User: The target is a phage portal protein from Clostridia.

Target sequence: MVQEDVRRPYVDFTYYKNDYGGTQIKTENDFKRVENISEAFVNQVTFGRIARLSSIVDSIKDAICCVADTVAVQNEKREAVVKSESNDGYSISYADAMNDTALHNEMYRAVRSYLANTGLLNRGWVKEYDDKQ

Starting minibinder sequence: SIKTYIDDSLSEEESLEEIKQIIEDYAKENPEITEFLLFVYKRGEDYAVVWVEIEDGKYSADMEFN

This is the structural model for those sequences.
């Protein structure tokens, strides 16, 4: 069962605009929706560790903002494809090729950029395999 | 991203080997992919997050455990 953190949402639109300096998300209502998506991802890859911290430090807020921008950019691309689809059927196949895997890759890169040295990402090990026979 | 579930009864060592096998199978089945994120679940919980990169016929995996 996911434990509710009363400090949520960790980031508001004022912080996004004034402290983080974000420009991709233009309205408070859009930011609130995207911030929820961003927090869910950040909590998933940090295994809920943020809820146990005594404070929500700026690196966490900045990670959430960066992930939010990543989601916002992809939402804009999907909207452009929908408009193109009404005029050109080929655009649907490109949108399918830019699925959740590519988005999650970019979201994880954003998390790594801000949280790699925080102890919130518990790295195990790295192993290389040669898959050619 | 890819979501996978591993058998609750596996030991820590067996779970790691299963994750490695899943990575190898996915990379073989999808030769065009150069990177992916894998979410691993065990006992109904988040167990691991694995970042995989593939280059020159080799993969590397950065595994984060709950």
């Amino acid at each position: 069962m996911v434990q509710e953190d009363v400090r949520r949402p960790y980031v508001d639109f004022t912080y996004y605009k004034n402290d983080y300096g974000g420009t991709q998300i233009k309205t408070e209502n859009d930011f609130k929706r995207v911030e929820n998506i961003s927090e869910a991802f950040v909590n998933q890859v940090t295994f809920g560790r943020i809820a146990r911290l005594s404070s929500i430090v700026d690196s966490i807020k900045d990670a959430i903002c960066c992930v939010a921008d990543t989601v916002a950019v992809q939402n804009e691309k999907r909207e452009a494809v929908v408009k193109s689809e009404s005029n050109d059927g080929y655009s649907i196949s490109y949108a399918d090729a830019m699925n959740d895997t590519a988005l999650h890759n970019e979201m994880y890169r954003a998390v790594r950029s801000y949280l790699a040295n925080t102890g919130l990402l518990n790295r195990g090990w790295v192993k290389e395999y040669d898959d050619k026979q | 991203s890819i979501k996978t579930y591993i058998d609750d009864s596996l030991s820590e060592e067996e779970s790691l080997e299963e994750i490695k096998q899943i990575i190898e199978d996915y990379a073989k089945e999808n030769p065009e992919i150069t990177e992916f994120l894998l979410f691993v679940y065990k006992r109904g919980e988040d167990y691991a997050v694995v970042w995989v990169e593939i280059e020159d016929g080799k993969y590397s995996a950065d595994m984060e455990f709950n």

Every structure and outcome here is a computed prediction, not a laboratory measurement.

The first round introduces N66M in the binder's terminal loop, where Asn66 rests against target Phe47. What happens to binding?

Expert: Predicted binding decreases sharply. The variant cannot be placed reliably on the target, so there are no contacts to explain the loss. Asn66 stays.

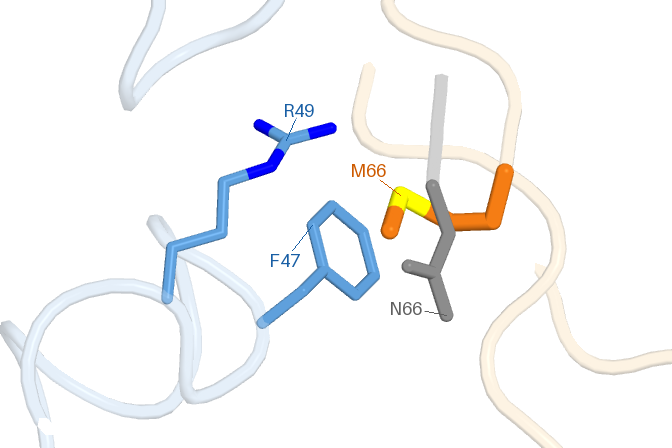
N66M beside target Phe47 and Arg49, with the old side chain gray, the new one orange and target residues blue. Each close-up shows one of several predicted models, with close polar atoms joined by dashes; only those that persist from model to model count as bonds in the text.

User: Binder Glu64, in strand 4, hydrogen-bonds to target Tyr108 and touches Leu121, Asn122 and Arg123. Is E64N predicted to strengthen or weaken binding?

Expert: It is predicted to strengthen it greatly. Asn64 hydrogen-bonds to target Arg49 and the backbone of Val45 and Leu121, and lies against Phe47 and Leu121. Binder Glu53 also gains a salt bridge to target Arg112. A short, neutral amide probably suits this site because it can both donate and accept hydrogen bonds. E64N is carried forward.

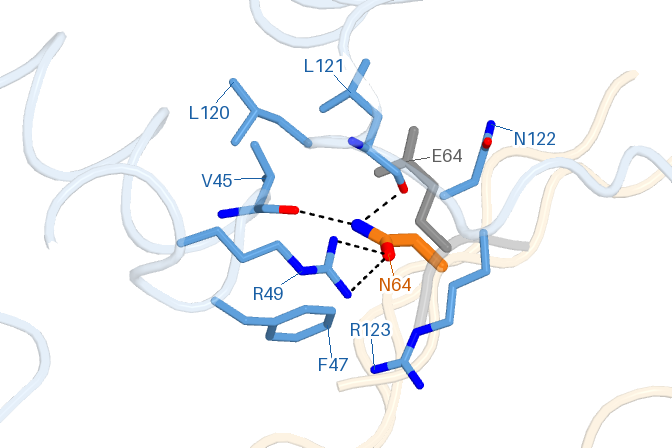
E64N with target Val45, Phe47, Arg49 and Leu121.

User: Next door, binder Phe65 hydrogen-bonds through its backbone to target Arg49. Would F65Q strengthen the grip?

Expert: No, the predicted grip is much weaker than in the best design so far. Gln65 keeps that backbone bond, so the contacts don't explain the drop. The replacement is set aside.

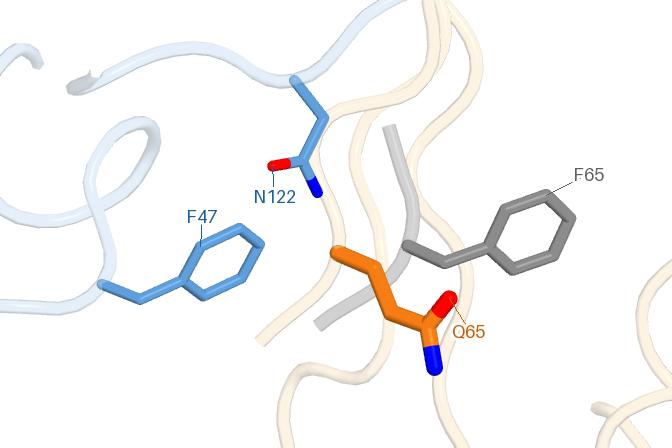
F65Q with target Phe47 and Asn122.

User: Binder Leu37, in strand 2, sits against target Tyr108. What happens to binding with L37W?

Expert: Predicted binding falls steeply, and no dependable arrangement of the complex emerges. The indole may be too bulky for the space leucine fills. Leu37 stays.

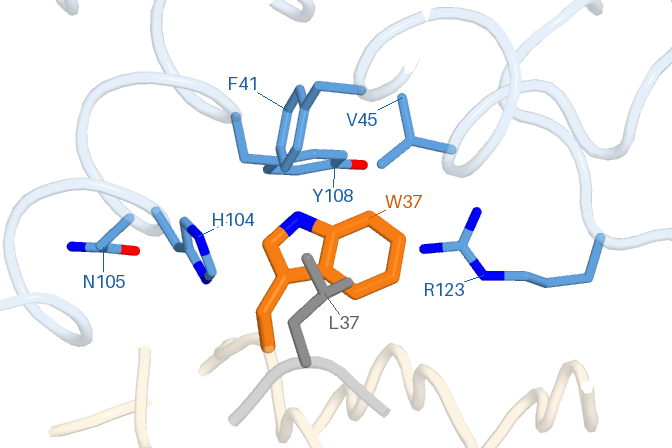
L37W with target Phe41, His104 and Tyr108.

User: On the same strand, binder Phe39 covers target Gln44 and Val45. Is F39T expected to strengthen or weaken binding?

Expert: It is expected to weaken it severely, leaving the binder's position uncertain. Threonine probably cannot replace the ring's broad nonpolar contact with this target helix. Phe39 is retained.

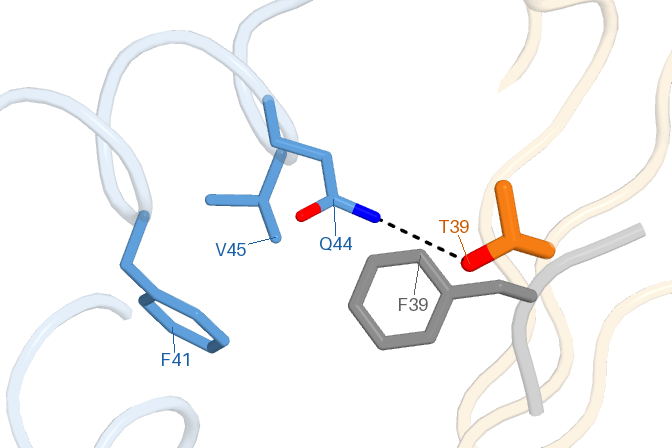
F39T with target Phe41, Gln44 and Val45.

User: Binder Lys20, in helix 1, has no consistent target contact in the best design so far. Would K20T tighten the grip?

Expert: No, predicted binding stays roughly where it was. Thr20 only grazes target Lys127, so apparently little is lost or gained. Lys20 remains.

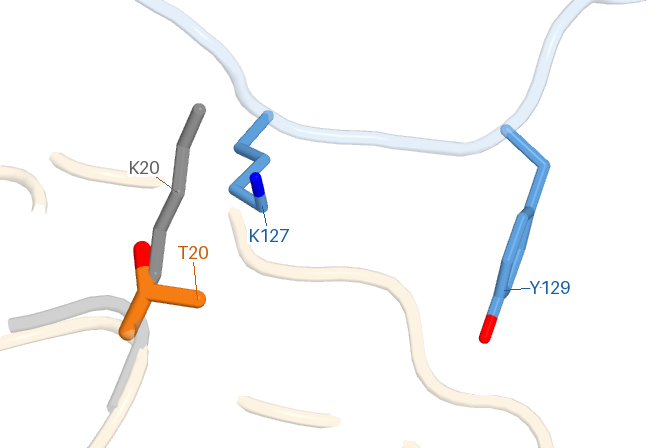
K20T with target Lys127 and Tyr129.

User: This round brings L37T to the binder leucine that meets target Tyr108. What happens to binding?

Expert: Computed binding drops a long way, with no trustworthy placement of the binder. Threonine is shorter and more polar, and likely fails to cover the target's aromatic ring. Leucine is kept.

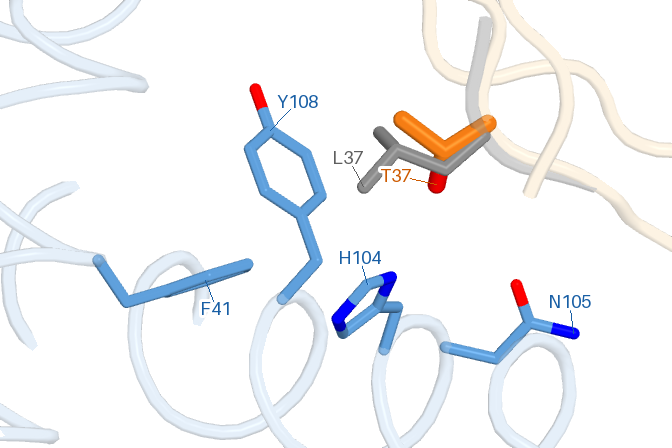
L37T laid onto the earlier design's pose, with target Phe41, His104 and Tyr108.

User: With Asn64 in place, binder Asn66 still touches target Phe47. Is N66M now predicted to strengthen or weaken binding?

Expert: It is predicted to weaken it. Met66 also lies against Phe47, so the contacts offer no clear reason, but the longer, nonpolar side chain loses in both backgrounds. Asn66 stays.

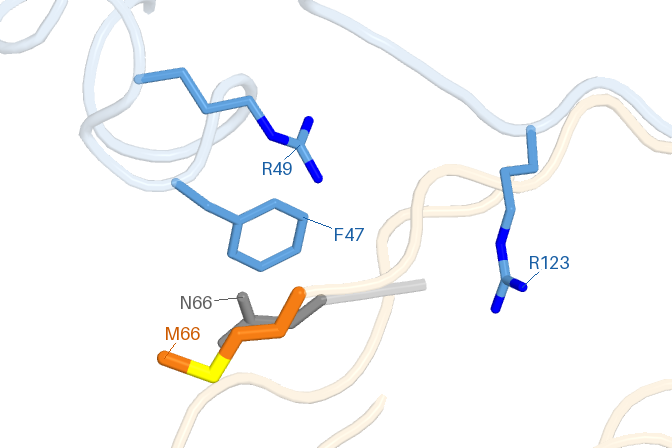
N66M with target Phe47, Arg49 and Arg123.

User: Binder Tyr59, in strand 4, leans on target Asp130. Would Y59W strengthen the grip?

Expert: No, modelled binding is about the same. Trp59 contacts target Val126 and Glu128 instead, perhaps trading one surface contact for another of similar worth. Tyr59 remains.

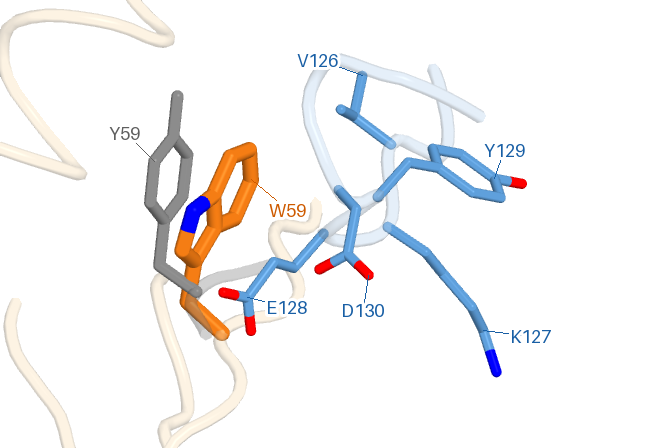
Y59W with target Val126, Glu128 and Asp130.

User: Binder Glu24, in helix 1, makes no lasting contact with the target. What does E24Y do to binding?

Expert: Predicted binding stays put. Tyr24 merely brushes Lys132 and Gln133 at the target's tail, probably burying too little surface to matter. It is not adopted.

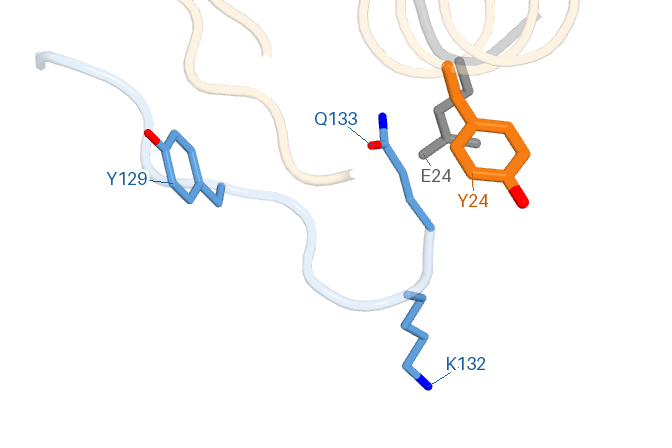
E24Y with target Tyr129, Lys132 and Gln133.

User: E24D shortens that same unengaged binder glutamate. Is it predicted to strengthen or weaken binding?

Expert: Neither; predicted binding stays about the same. Asp24 finds no regular partner either, and binder Asn64 loses its bond to the backbone of target Leu121 without evident cost. Position 24 seems peripheral, and Glu24 is kept.

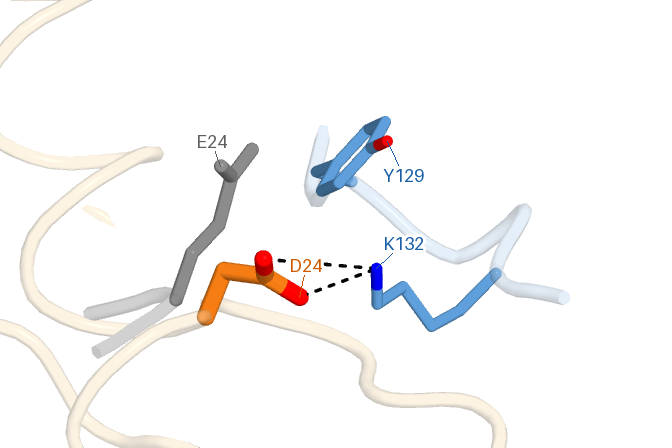
E24D with target Tyr129 and Lys132.

User: Would L37N, replacing the binder leucine against target Tyr108, strengthen the grip?

Expert: No, it greatly weakens the predicted grip, and the binder has no convincing position. Asparagine is near leucine in size but polar. Together with the tryptophan and threonine results, this suggests the site needs both moderate size and nonpolar character. Leu37 stays.

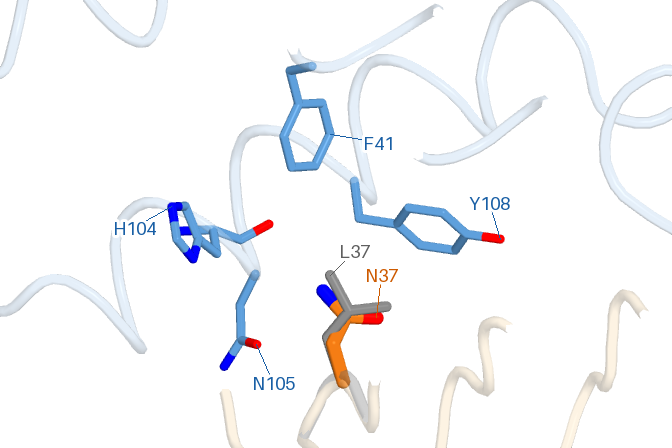
L37N laid onto the earlier design's pose, with target Phe41, His104 and Tyr108.

User: Binder Glu53, in strand 3, forms a salt bridge with target Arg112. What happens to binding with E53D?

Expert: Computed binding holds about level. The shorter Asp53 hardly reaches Arg112, while binder Asn64 gains a hydrogen bond to the backbone of target Asn122. The bridge may contribute little, or the new bond may offset its loss. Glu53 remains.

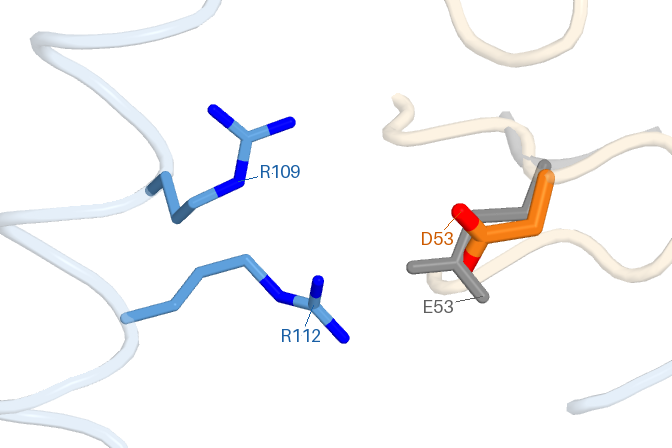
E53D with target Arg109 and Arg112.

User: Binder Asp46, also in strand 3, lies against target Phe47. Is D46G predicted to strengthen or weaken binding?

Expert: It is predicted to strengthen it, although Gly46 scarcely meets Phe47. Removing a charge from beside the nonpolar ring may lower the cost of shedding water, or glycine may let the backbone adjust. D46G joins E64N in the best design so far.

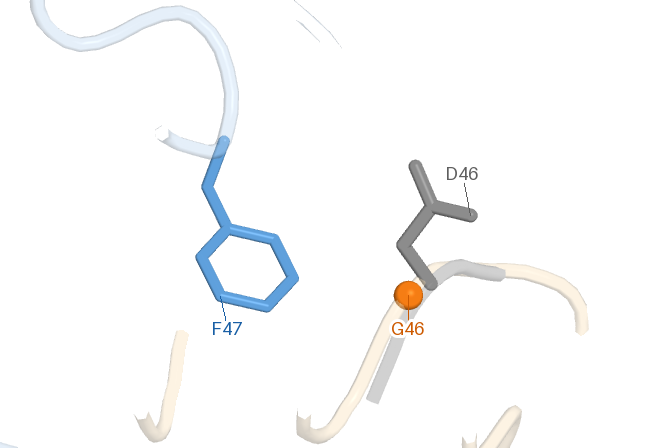
D46G with target Phe47.

User: In this background, binder Phe65 still has its backbone bond to target Arg49. Would F65Q strengthen the grip here?

Expert: Yes, it strengthens predicted binding. The Gln65 backbone bonds to target Asn122 as well as Arg49. Binder Leu16, Lys20 and Ile23 settle against target Trp125, while binder Lys20 and Tyr59 lose contact with target Tyr129. The gain may therefore come from a shift in how the binder sits. The same replacement fares far worse before D46G, so its effect appears to depend on position 46. F65Q is carried forward.

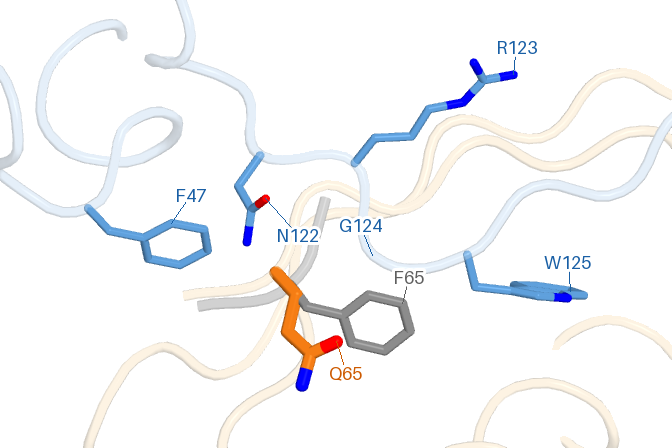
F65Q with target Phe47, Asn122 and Trp125.

User: Binder Leu16, in helix 1, now rests on target Trp125. What happens to binding with L16R?

Expert: Predicted binding decreases. Arg16 only skims Trp125, and binder Ser60 loses its contact with target Glu128. A flexible, charged side chain probably covers the indole less well than leucine does. Leu16 stays.

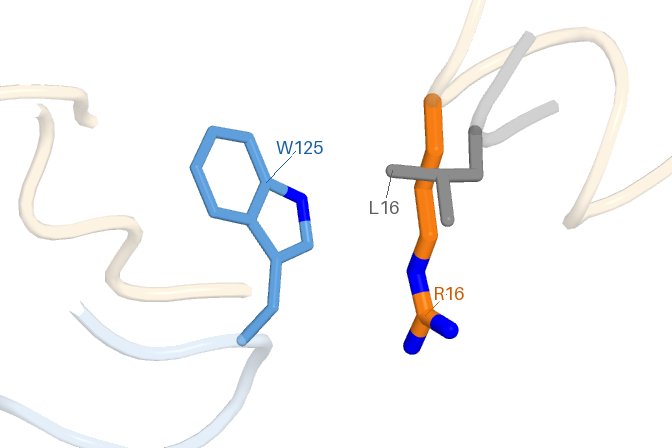
L16R with target Trp125.

User: Binder Asn64 now hydrogen-bonds to target Arg49 and the backbone of Val45 and Asn122, and touches Leu121. Is N64E expected to strengthen or weaken binding?

Expert: It is expected to weaken it greatly. Glu64 keeps the Leu121 contact and a bond to the Asn122 backbone, but loses the bonds to Val45 and Arg49. Other contacts shift too: binder Ile23 leaves target Trp125, and binder Tyr59 takes over from Glu55 and Ser60 at target Tyr129. As in the second round, the short amide seems to fit better than the longer carboxylate. Asn64 is retained.

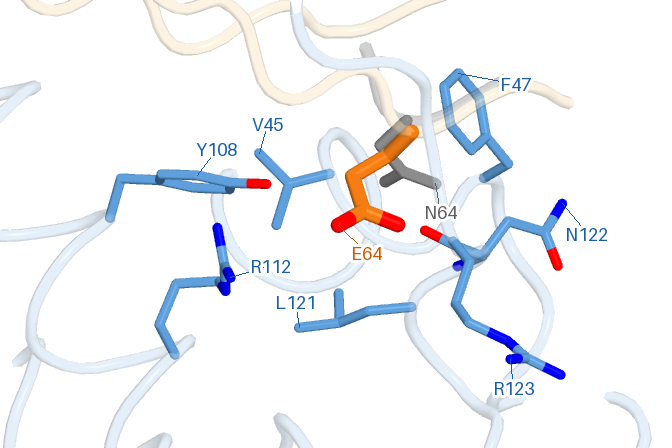
N64E with target Val45, Tyr108, Leu121 and Asn122.

User: Which design is best overall?

Expert: The D46G/E64N/F65Q variant, which is predicted to bind far better than the starting design.

Its sequence is: SIKTYIDDSLSEEESLEEIKQIIEDYAKENPEITEFLLFVYKRGEGYAVVWVEIEDGKYSADMNQN

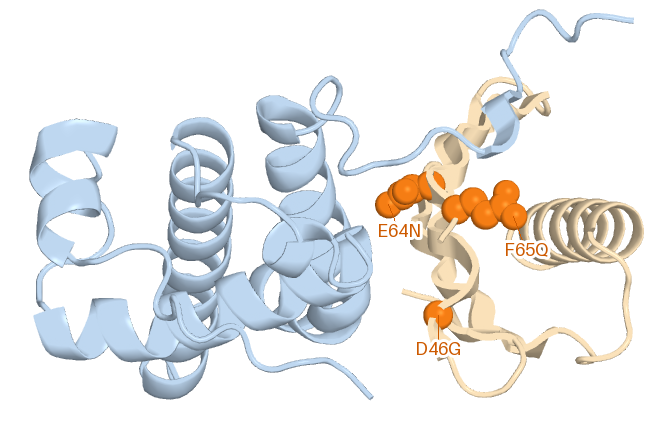
The whole final complex, with the target pale blue, the binder pale orange and the D46G/E64N/F65Q positions as orange spheres.

User: What does this target want from a binder?

Expert: The predictions favor a binder strand that pairs with the target's backbone, with binder residues 61, 63 and 65 bonding to target Lys127, Gly124 and Trp125, and Asn122, respectively. At binder position 64 they strongly prefer asparagine to glutamate. They also favor glycine over aspartate at 46 and, only with that glycine present, glutamine over phenylalanine at 65.

Against the target's helices, they favor a medium-sized nonpolar leucine at binder position 37 and the broad ring of phenylalanine at 39. Binder Val49 and Trp51 extend that surface, and binder Glu35 and Asp62 form salt bridges with target Arg109 and Arg112, though no round tests those four binder positions. Target Trp125 appears to prefer a nonpolar partner at binder position 16.

The replacements tried at binder positions 20, 24, 53 and 59 make little predicted difference. The predictions argue against polar or oversized side chains at 37, threonine at 39, arginine at 16, glutamate at 64 and methionine at 66.